The surface that this nanobody covers on its target, a SnoaL-like domain-containing protein, is built from helices, strands and connecting loops, and it mixes aromatic side chains with polar and charged ones. All structures and binding effects described here were computed, and none was measured.

Target: MDRKHVEEWLATYERLWRTPGTDALVTLFTEDASYQQGPYWTPVVGLPAIARMWEKQRKGPDEVFQLTTEIVAVEGDTAVSRQEVRYGDPVDQEYRDLWVMRFADDGRCRSFEEWPFWPGQQPADSPDGS

Starting nanobody: QVQLVESGGGLVQPGGSLRLSCAASGFDSSSYRMNWVRQPPGKGLEWVSDIDSKDGKATYVDSVEGRFTIIRDNDKKMVYLQMTSLKTEDTAVYYCAKDGHRHWLGALIHEGQGTQVTVSS

Folding the sequences together gives this model.
Amino acid sequence: MDRKHVEEWLATYERLWRTPGTDALVTLFTEDASYQQGPYWTPVVGLPAIARMWEKQRKGPDEVFQLTTEIVAVEGDTAVSRQEVRYGDPVDQEYRDLWVMRFADDGRCRSFEEWPFWPGQQPADSPDGS
Amino acid sequence: QVQLVESGGGLVQPGGSLRLSCAASGFDSSSYRMNWVRQPPGKGLEWVSDIDSKDGKATYVDSVEGRFTIIRDNDKKMVYLQMTSLKTEDTAVYYCAKDGHRHWLGALIHEGQGTQVTVSS
Repeated sequence: MDRKHVEEWLATYERLWRTPGTDALVTLFTEDASYQQGPYWTPVVGLPAIARMWEKQRKGPDEVFQLTTEIVAVEGDTAVSRQEVRYGDPVDQEYRDLWVMRFADDGRCRSFEEWPFWPGQQPADSPDGS
Repeated sequence: QVQLVESGGGLVQPGGSLRLSCAASGFDSSSYRMNWVRQPPGKGLEWVSDIDSKDGKATYVDSVEGRFTIIRDNDKKMVYLQMTSLKTEDTAVYYCAKDGHRHWLGALIHEGQGTQVTVSS
């Protein structure tokens, strides 16, 4: 995949994120795609399941959020991007995310992994006062 | 401080029923979508069900639809999961989780210890 394709794919992802409905998700994901919502989550597999996940996690077209996206790397069929997401006006929730995307030959994503982080997240093995 | 305390798990035979409870404190639980999430033995977390804060609409993962019912009682600050027709694949630790904004994994937080459900012959 080249960087231009990844840019167009990410622009489409944001447009569909802001648009109600799921019919257009077929332009982003292969029929058998895997969508992992974090490193400790079981992936959601298959476009019908991804569509259900996508739509029920939407609060509606009036949901206000700001998105900043940076492509970190593109190599072979793999791309990595960094996102900052800020919800609300005034902002009441934010997180940063790394997306690891693997593309099929037709340019659709076959594997999508999120690695999200949010403010105040504690390191592993945080002592409870010990 | 957000606290979510799950209870009501146990050992049941296939076809049995259980009702899980989630007691919420430290936040206005009536203002948030509330979720059930489960972790089968040796596997990752999977979302099970949610119930919306505004209209009370419930949604379910396909494998439990028609068998599980999520119920919200805002006066008692409780969320329940009524489970019927239980199958061995429903065996898991079940967690209650408060939701934030959409793109749910980045906003979905569980704070409890979970409650064990074991379905075996």

Numbering runs sequentially along each chain and follows no antibody scheme. In the starting model, the backbone of binder Gly44 and Leu45 hydrogen-bonded to the target's Tyr40–Thr42 loop, while binder residues 101–105, in the CDR3 loop, made most of the other contacts.

Round 1 combined Arg102→Tyr, Leu105→Ile and Leu108→Trp. The arginine had contacted target Trp17 and Arg58 and formed a salt bridge with Glu63, Leu105 had rested on target Trp41, and Leu108 had no consistent partner. Against the target, the trio made for an essentially unchanged binder in the prediction, so the starting design remained the baseline. Tyr102 only grazed target Gln57 and Tyr87, Ile105 kept the leucine's contact, and Trp108 found none. Losing the salt bridge may have been offset by relief of repulsion from target Arg58.

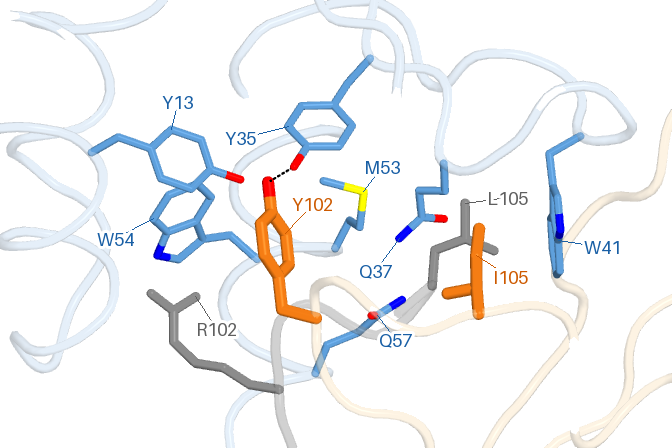
Arg102→Tyr and Leu105→Ile near target Trp41 and Gln57, with the old binder overlaid on the new pose, old side chains in gray, new ones in orange and target residues in blue. Dashes in these pictures mark polar contacts in a single prediction; a bond that most other predictions lack is treated as absent in the text.

Round 2 tried His103→Trp, replacing a ring that hydrogen-bonded to target Tyr13 and Tyr35 and lay against Trp17. The prediction was that this might leave the binder about as potent as the baseline. The tryptophan found no lasting contact, which suggested that the histidine's bonds contributed little net benefit in this pose.

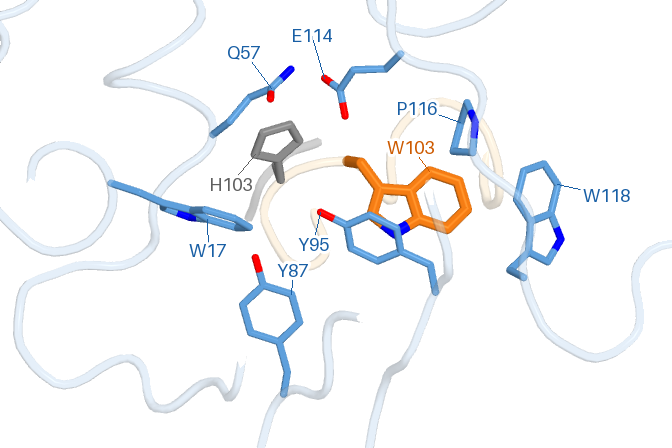
His103→Trp with target Trp17, Tyr87 and Tyr95.

Round 3 made Ala107→Tyr at a position with no regular partner. With this substitution, affinity was expected to stay put. The new ring met target Trp118, but binder Arg102 lost its hydrogen bonds to target Trp17 and Tyr87, possibly cancelling the gain.

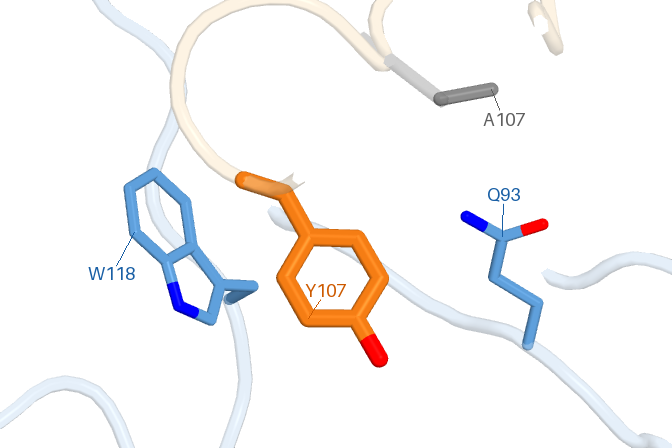
Ala107→Tyr, overlaid, with target Gln93 and Trp118.

Round 4 brought Arg33→Thr, Gly100→Ser and His101→Trp. Arg33 had brushed target residues 56–59 and Gly100 target Gln93, while His101 had hydrogen-bonded to target Glu63 and leaned on Tyr87 and Gln93. Taken as a set, the substitutions appeared binding-neutral in the model. Thr33 and Ser100 held no contacts, and Trp101 kept only target Gln93. The contacts did not explain why these losses cost so little.

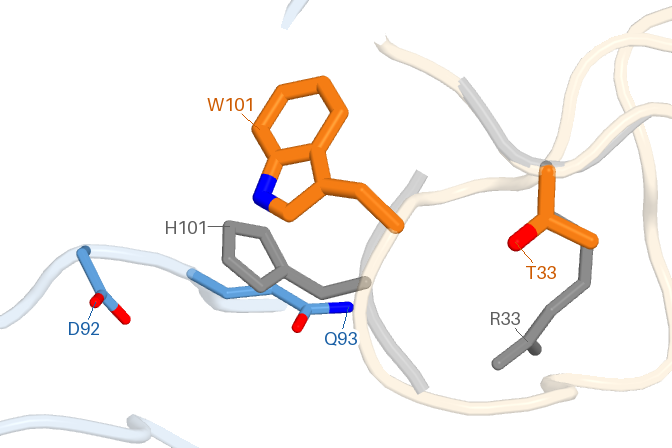
His101→Trp and Arg33→Thr, overlaid, with target Asp92 and Gln93.

In round 5, Trp104→His replaced a side chain resting on target Gln37. It made for a binder predicted to be no better or worse. The histidine lay against target Tyr13 and Trp17, while binder Arg102 again gave up hydrogen bonds, so the loop seemed to trade one set of contacts for another.

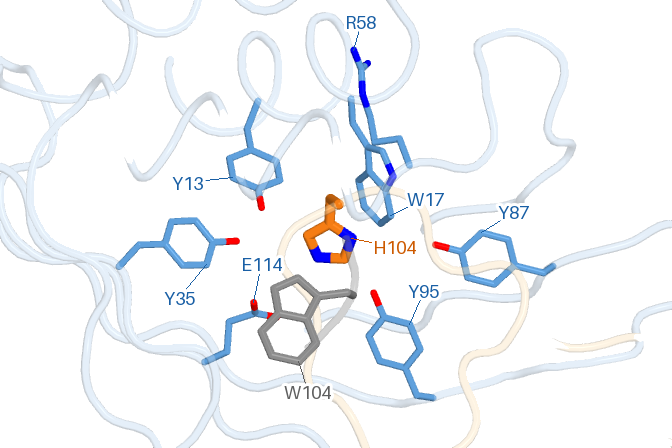
Trp104→His, overlaid, with target Tyr13, Trp17 and Tyr35.

Round 6 removed the same contact with target Gln37 through Trp104→Thr. The modelling suggested this might render the binder as potent as the baseline. Thr104 touched target Tyr95, and binder Gly106 formed a backbone hydrogen bond with target Gln37. A large ring was apparently dispensable at 104.

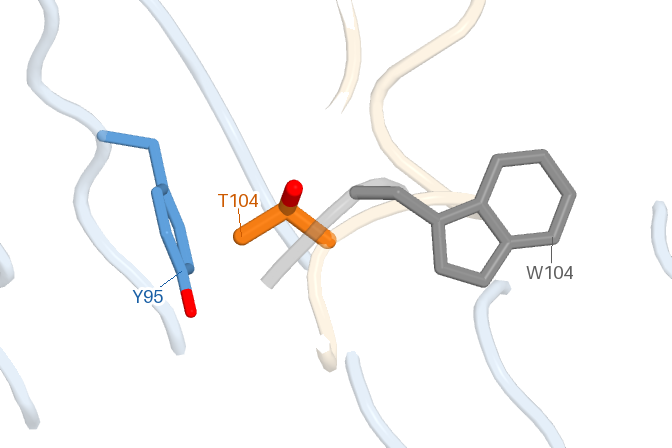
Trp104→Thr, overlaid, with target Tyr95.

Round 7 tested His103→Leu, again removing the partner of target Tyr13, Tyr35 and Trp17. In that event, computed affinity would probably hold level. The leucine settled on nothing, though binder Trp104 picked up target Gln93. As in round 2, the histidine seemed to be a weak anchor.

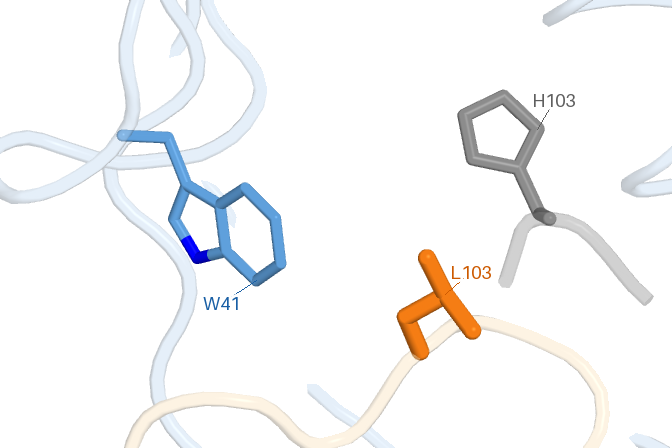
His103→Leu, overlaid, with target Trp41.

Round 8 introduced Leu105→Tyr where the leucine met target Trp41. On its own, this appeared neutral for predicted binding. The tyrosine kept that contact and added target Gln57, but binder Gly44 lost its bond to target Thr42, perhaps evening the balance.

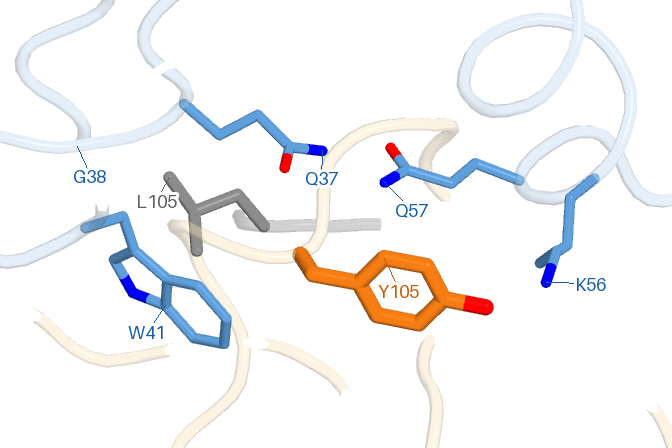
Leu105→Tyr with target Gln37, Trp41 and Gln57.

In round 9, Gly106→Tyr replaced a residue that only skimmed target Trp118. The modelled result was a binder of much the same strength. The ring lay against target Tyr40 and Trp118, while binder Arg102 exchanged its hydrogen bonds to target Trp17 and Tyr87 for one to Tyr13. Extra packing again seemed to come at a price elsewhere in the loop.

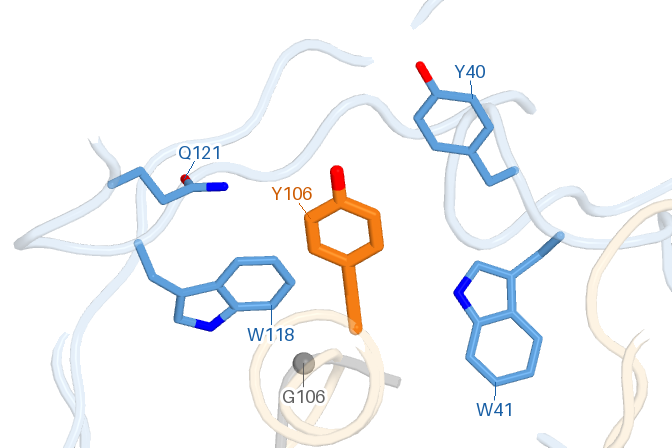
Gly106→Tyr, overlaid, with target Tyr40 and Trp118.

Round 10 tried Asp50→Gln at a position in glancing contact with target Lys56. By prediction, this might leave potency where it was, and the baseline was still the starting sequence. The glutamine merely brushed target Lys56 and Gln57, probably too lightly to matter.

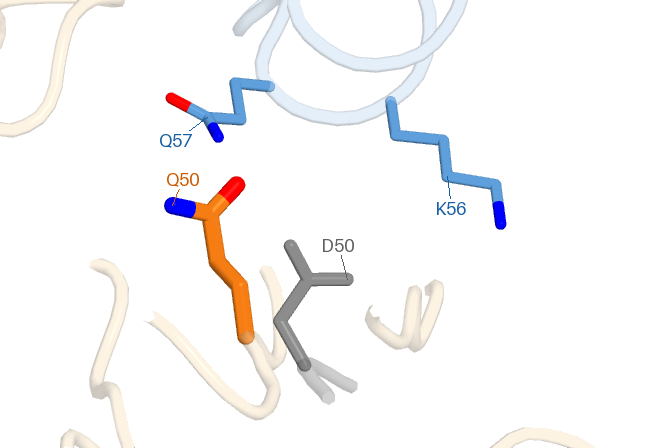
Asp50→Gln with target Lys56 and Gln57.

Round 11 paired Gly100→Arg with Trp104→Pro. The glycine had grazed target Gln93, and the tryptophan had rested on target Gln37. With both substitutions, affinity was predicted to increase, and this design became the baseline. Pro104 sat against target Trp17, and the backbones of binder Arg100, His103 and Pro104 hydrogen-bonded to target Gln93, Tyr87 and Tyr35, respectively. Removing a glycine and adding a proline both restrict a backbone, so the loop may have been held in a better-fitting shape. Histidine and threonine at 104 had suggested that simply removing the tryptophan was not enough, but neither new residue was tested alone.

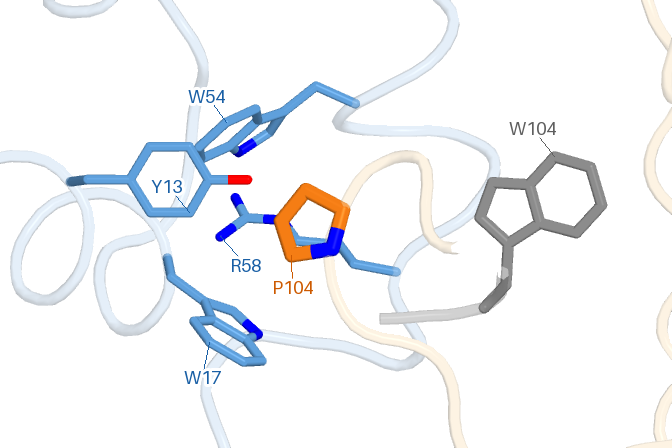
Trp104→Pro, overlaid, with target Tyr13, Trp17, Trp54 and Arg58.

Round 12 applied Arg102→Glu and Gly106→Arg. In the new baseline, Arg102 lay along target Gln57 and bonded to its backbone, while Gly106 lightly touched target Gln37 and Glu114. Taken together, the substitutions appeared to disfavor computed binding and were dropped. Glu102 made a backbone hydrogen bond to target Trp17, as did Arg106 to target Gln37 and Gln57, but binder His101 and His103 lost theirs to target Gln93 and Tyr87. An acid near target Glu63, or new bulk at 106, may have unseated the loop.

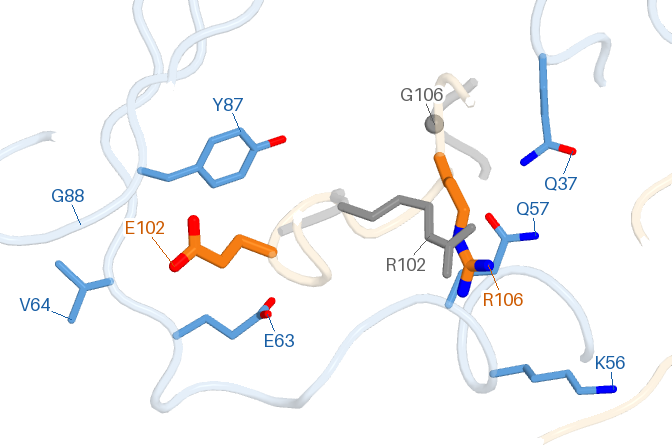
Arg102→Glu and Gly106→Arg with target Gln37, Gln57, Glu63 and Tyr87.

Round 13 made Asp50→Tyr, the aspartate by then having no persistent contact. Against the target, this made for a better predicted binder, and it was carried forward. The tyrosine hydrogen-bonded to the backbone of target Lys56, and binder Thr59 came to rest against that lysine. A long, rigid side chain probably spanned a gap that aspartate could not. Glutamine had made no such bond either, although it was tried on the earlier baseline.

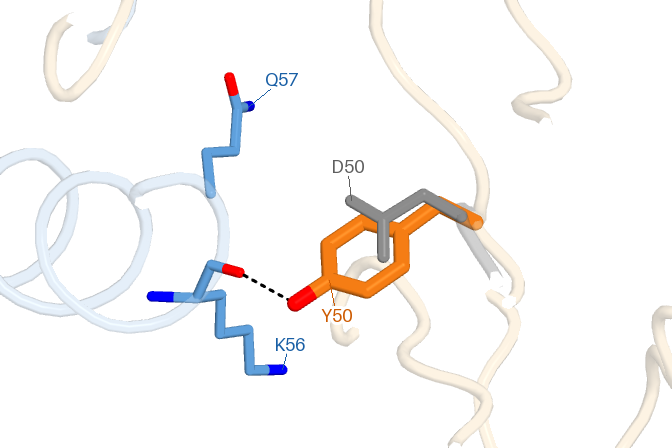
Asp50→Tyr with target Lys56 and Gln57.

Round 14 combined Ser53→Asp, His103→Trp and Leu105→Phe. The serine had no steady partner. His103 had hydrogen-bonded to target Tyr13 and Tyr87 and touched Trp17, Tyr95 and Trp99, and Leu105 had sat among target Tyr35, Gln37, Met53 and Trp54. The model indicated that the three might render the binder more potent than the baseline, and all were kept.

Asp53 formed a salt bridge with target Lys59. Trp103 reached into a largely hydrophobic pocket, adding target Phe65, Leu67, Gln83 and Val85, while Phe105 kept the leucine's neighbours and added target Trp17, Gln57 and Arg58. The same tryptophan had found nothing in round 2, so the reshaped loop may have been needed to aim it. The credit could not be divided among the three.

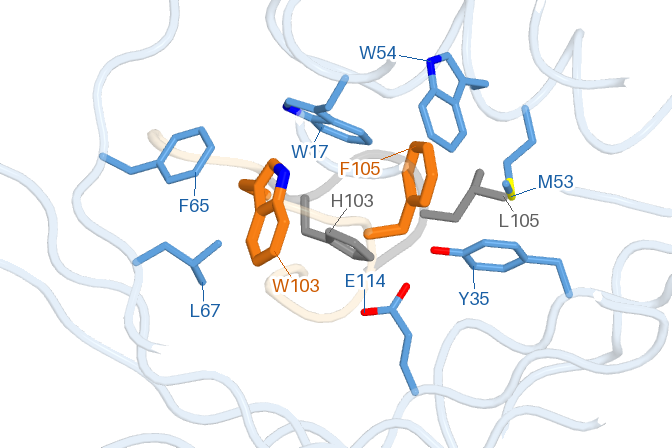
His103→Trp and Leu105→Phe with target Trp17, Tyr35, Trp54, Phe65 and Leu67.

Round 15 tested His101→Gly, Arg102→Gly and Ile109→Ala. His101 had leaned on target Tyr87 and Gln93, Arg102 had hydrogen-bonded to target Gln57 and Glu63, and Ile109 had touched target Trp118. With these substitutions, predicted affinity would probably decrease, so the baseline stood. The glycines made backbone bonds to target Gln93 and Tyr87, and Ala109 still reached target Trp118, but the side-chain contacts at 101 and 102 were gone. Adjacent glycines may also have loosened the loop just ahead of binder Trp103.

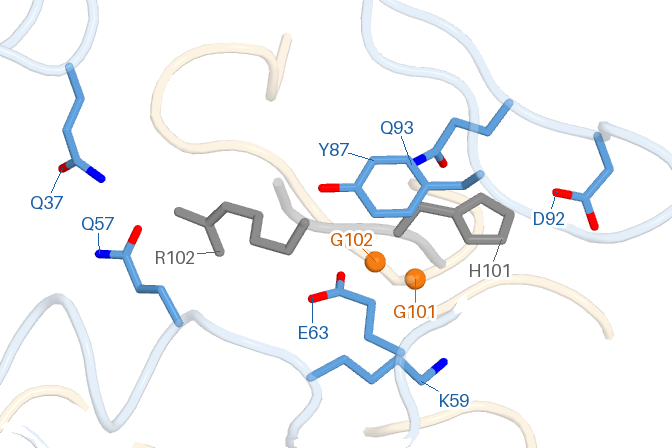
Arg102→Gly and His101→Gly with target Gln57, Glu63, Tyr87 and Gln93.

The best design was that of round 14, carrying Asp50→Tyr, Ser53→Asp, Gly100→Arg, His103→Trp, Trp104→Pro and Leu105→Phe. It was predicted to bind far better than the start, and its interface was modelled with confidence.

Final nanobody: QVQLVESGGGLVQPGGSLRLSCAASGFDSSSYRMNWVRQPPGKGLEWVSYIDDKDGKATYVDSVEGRFTIIRDNDKKMVYLQMTSLKTEDTAVYYCAKDRHRWPFGALIHEGQGTQVTVSS

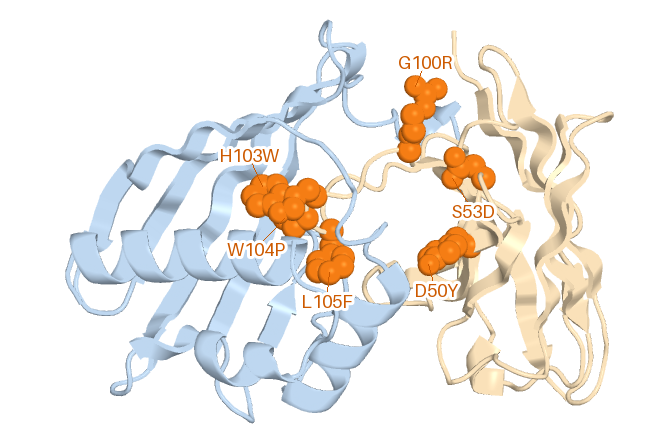
The final complex, with the target in pale blue, the binder in pale orange and side chains that differ from the start as orange spheres.

Overall, the predictions favored a binder with large aromatics at 103 and 105 filling the target's hydrophobic pocket, a proline between them, and arginine in place of glycine at 100, although these gains came in groups. Beside the pocket, they favored a tyrosine at 50 reaching the backbone of target Lys56. The best model also matched the target's basic residues with acids: binder Asp52 and Asp53 met target Lys59, binder Asp62 met target Arg52 and Lys56, and binder Glu65 shared that lysine. Binder Val37, Leu45 and Leu108 supplied aliphatic packing around target Trp41.

The combinations to avoid, by these predictions, were an acid at 102 with arginine at 106, and stripping back the side chains at 101, 102 and 109. Aromatics added to CDR3 in its starting pose brought no predicted gain, so bulk seemed to help only once the backbone could place it in the pocket.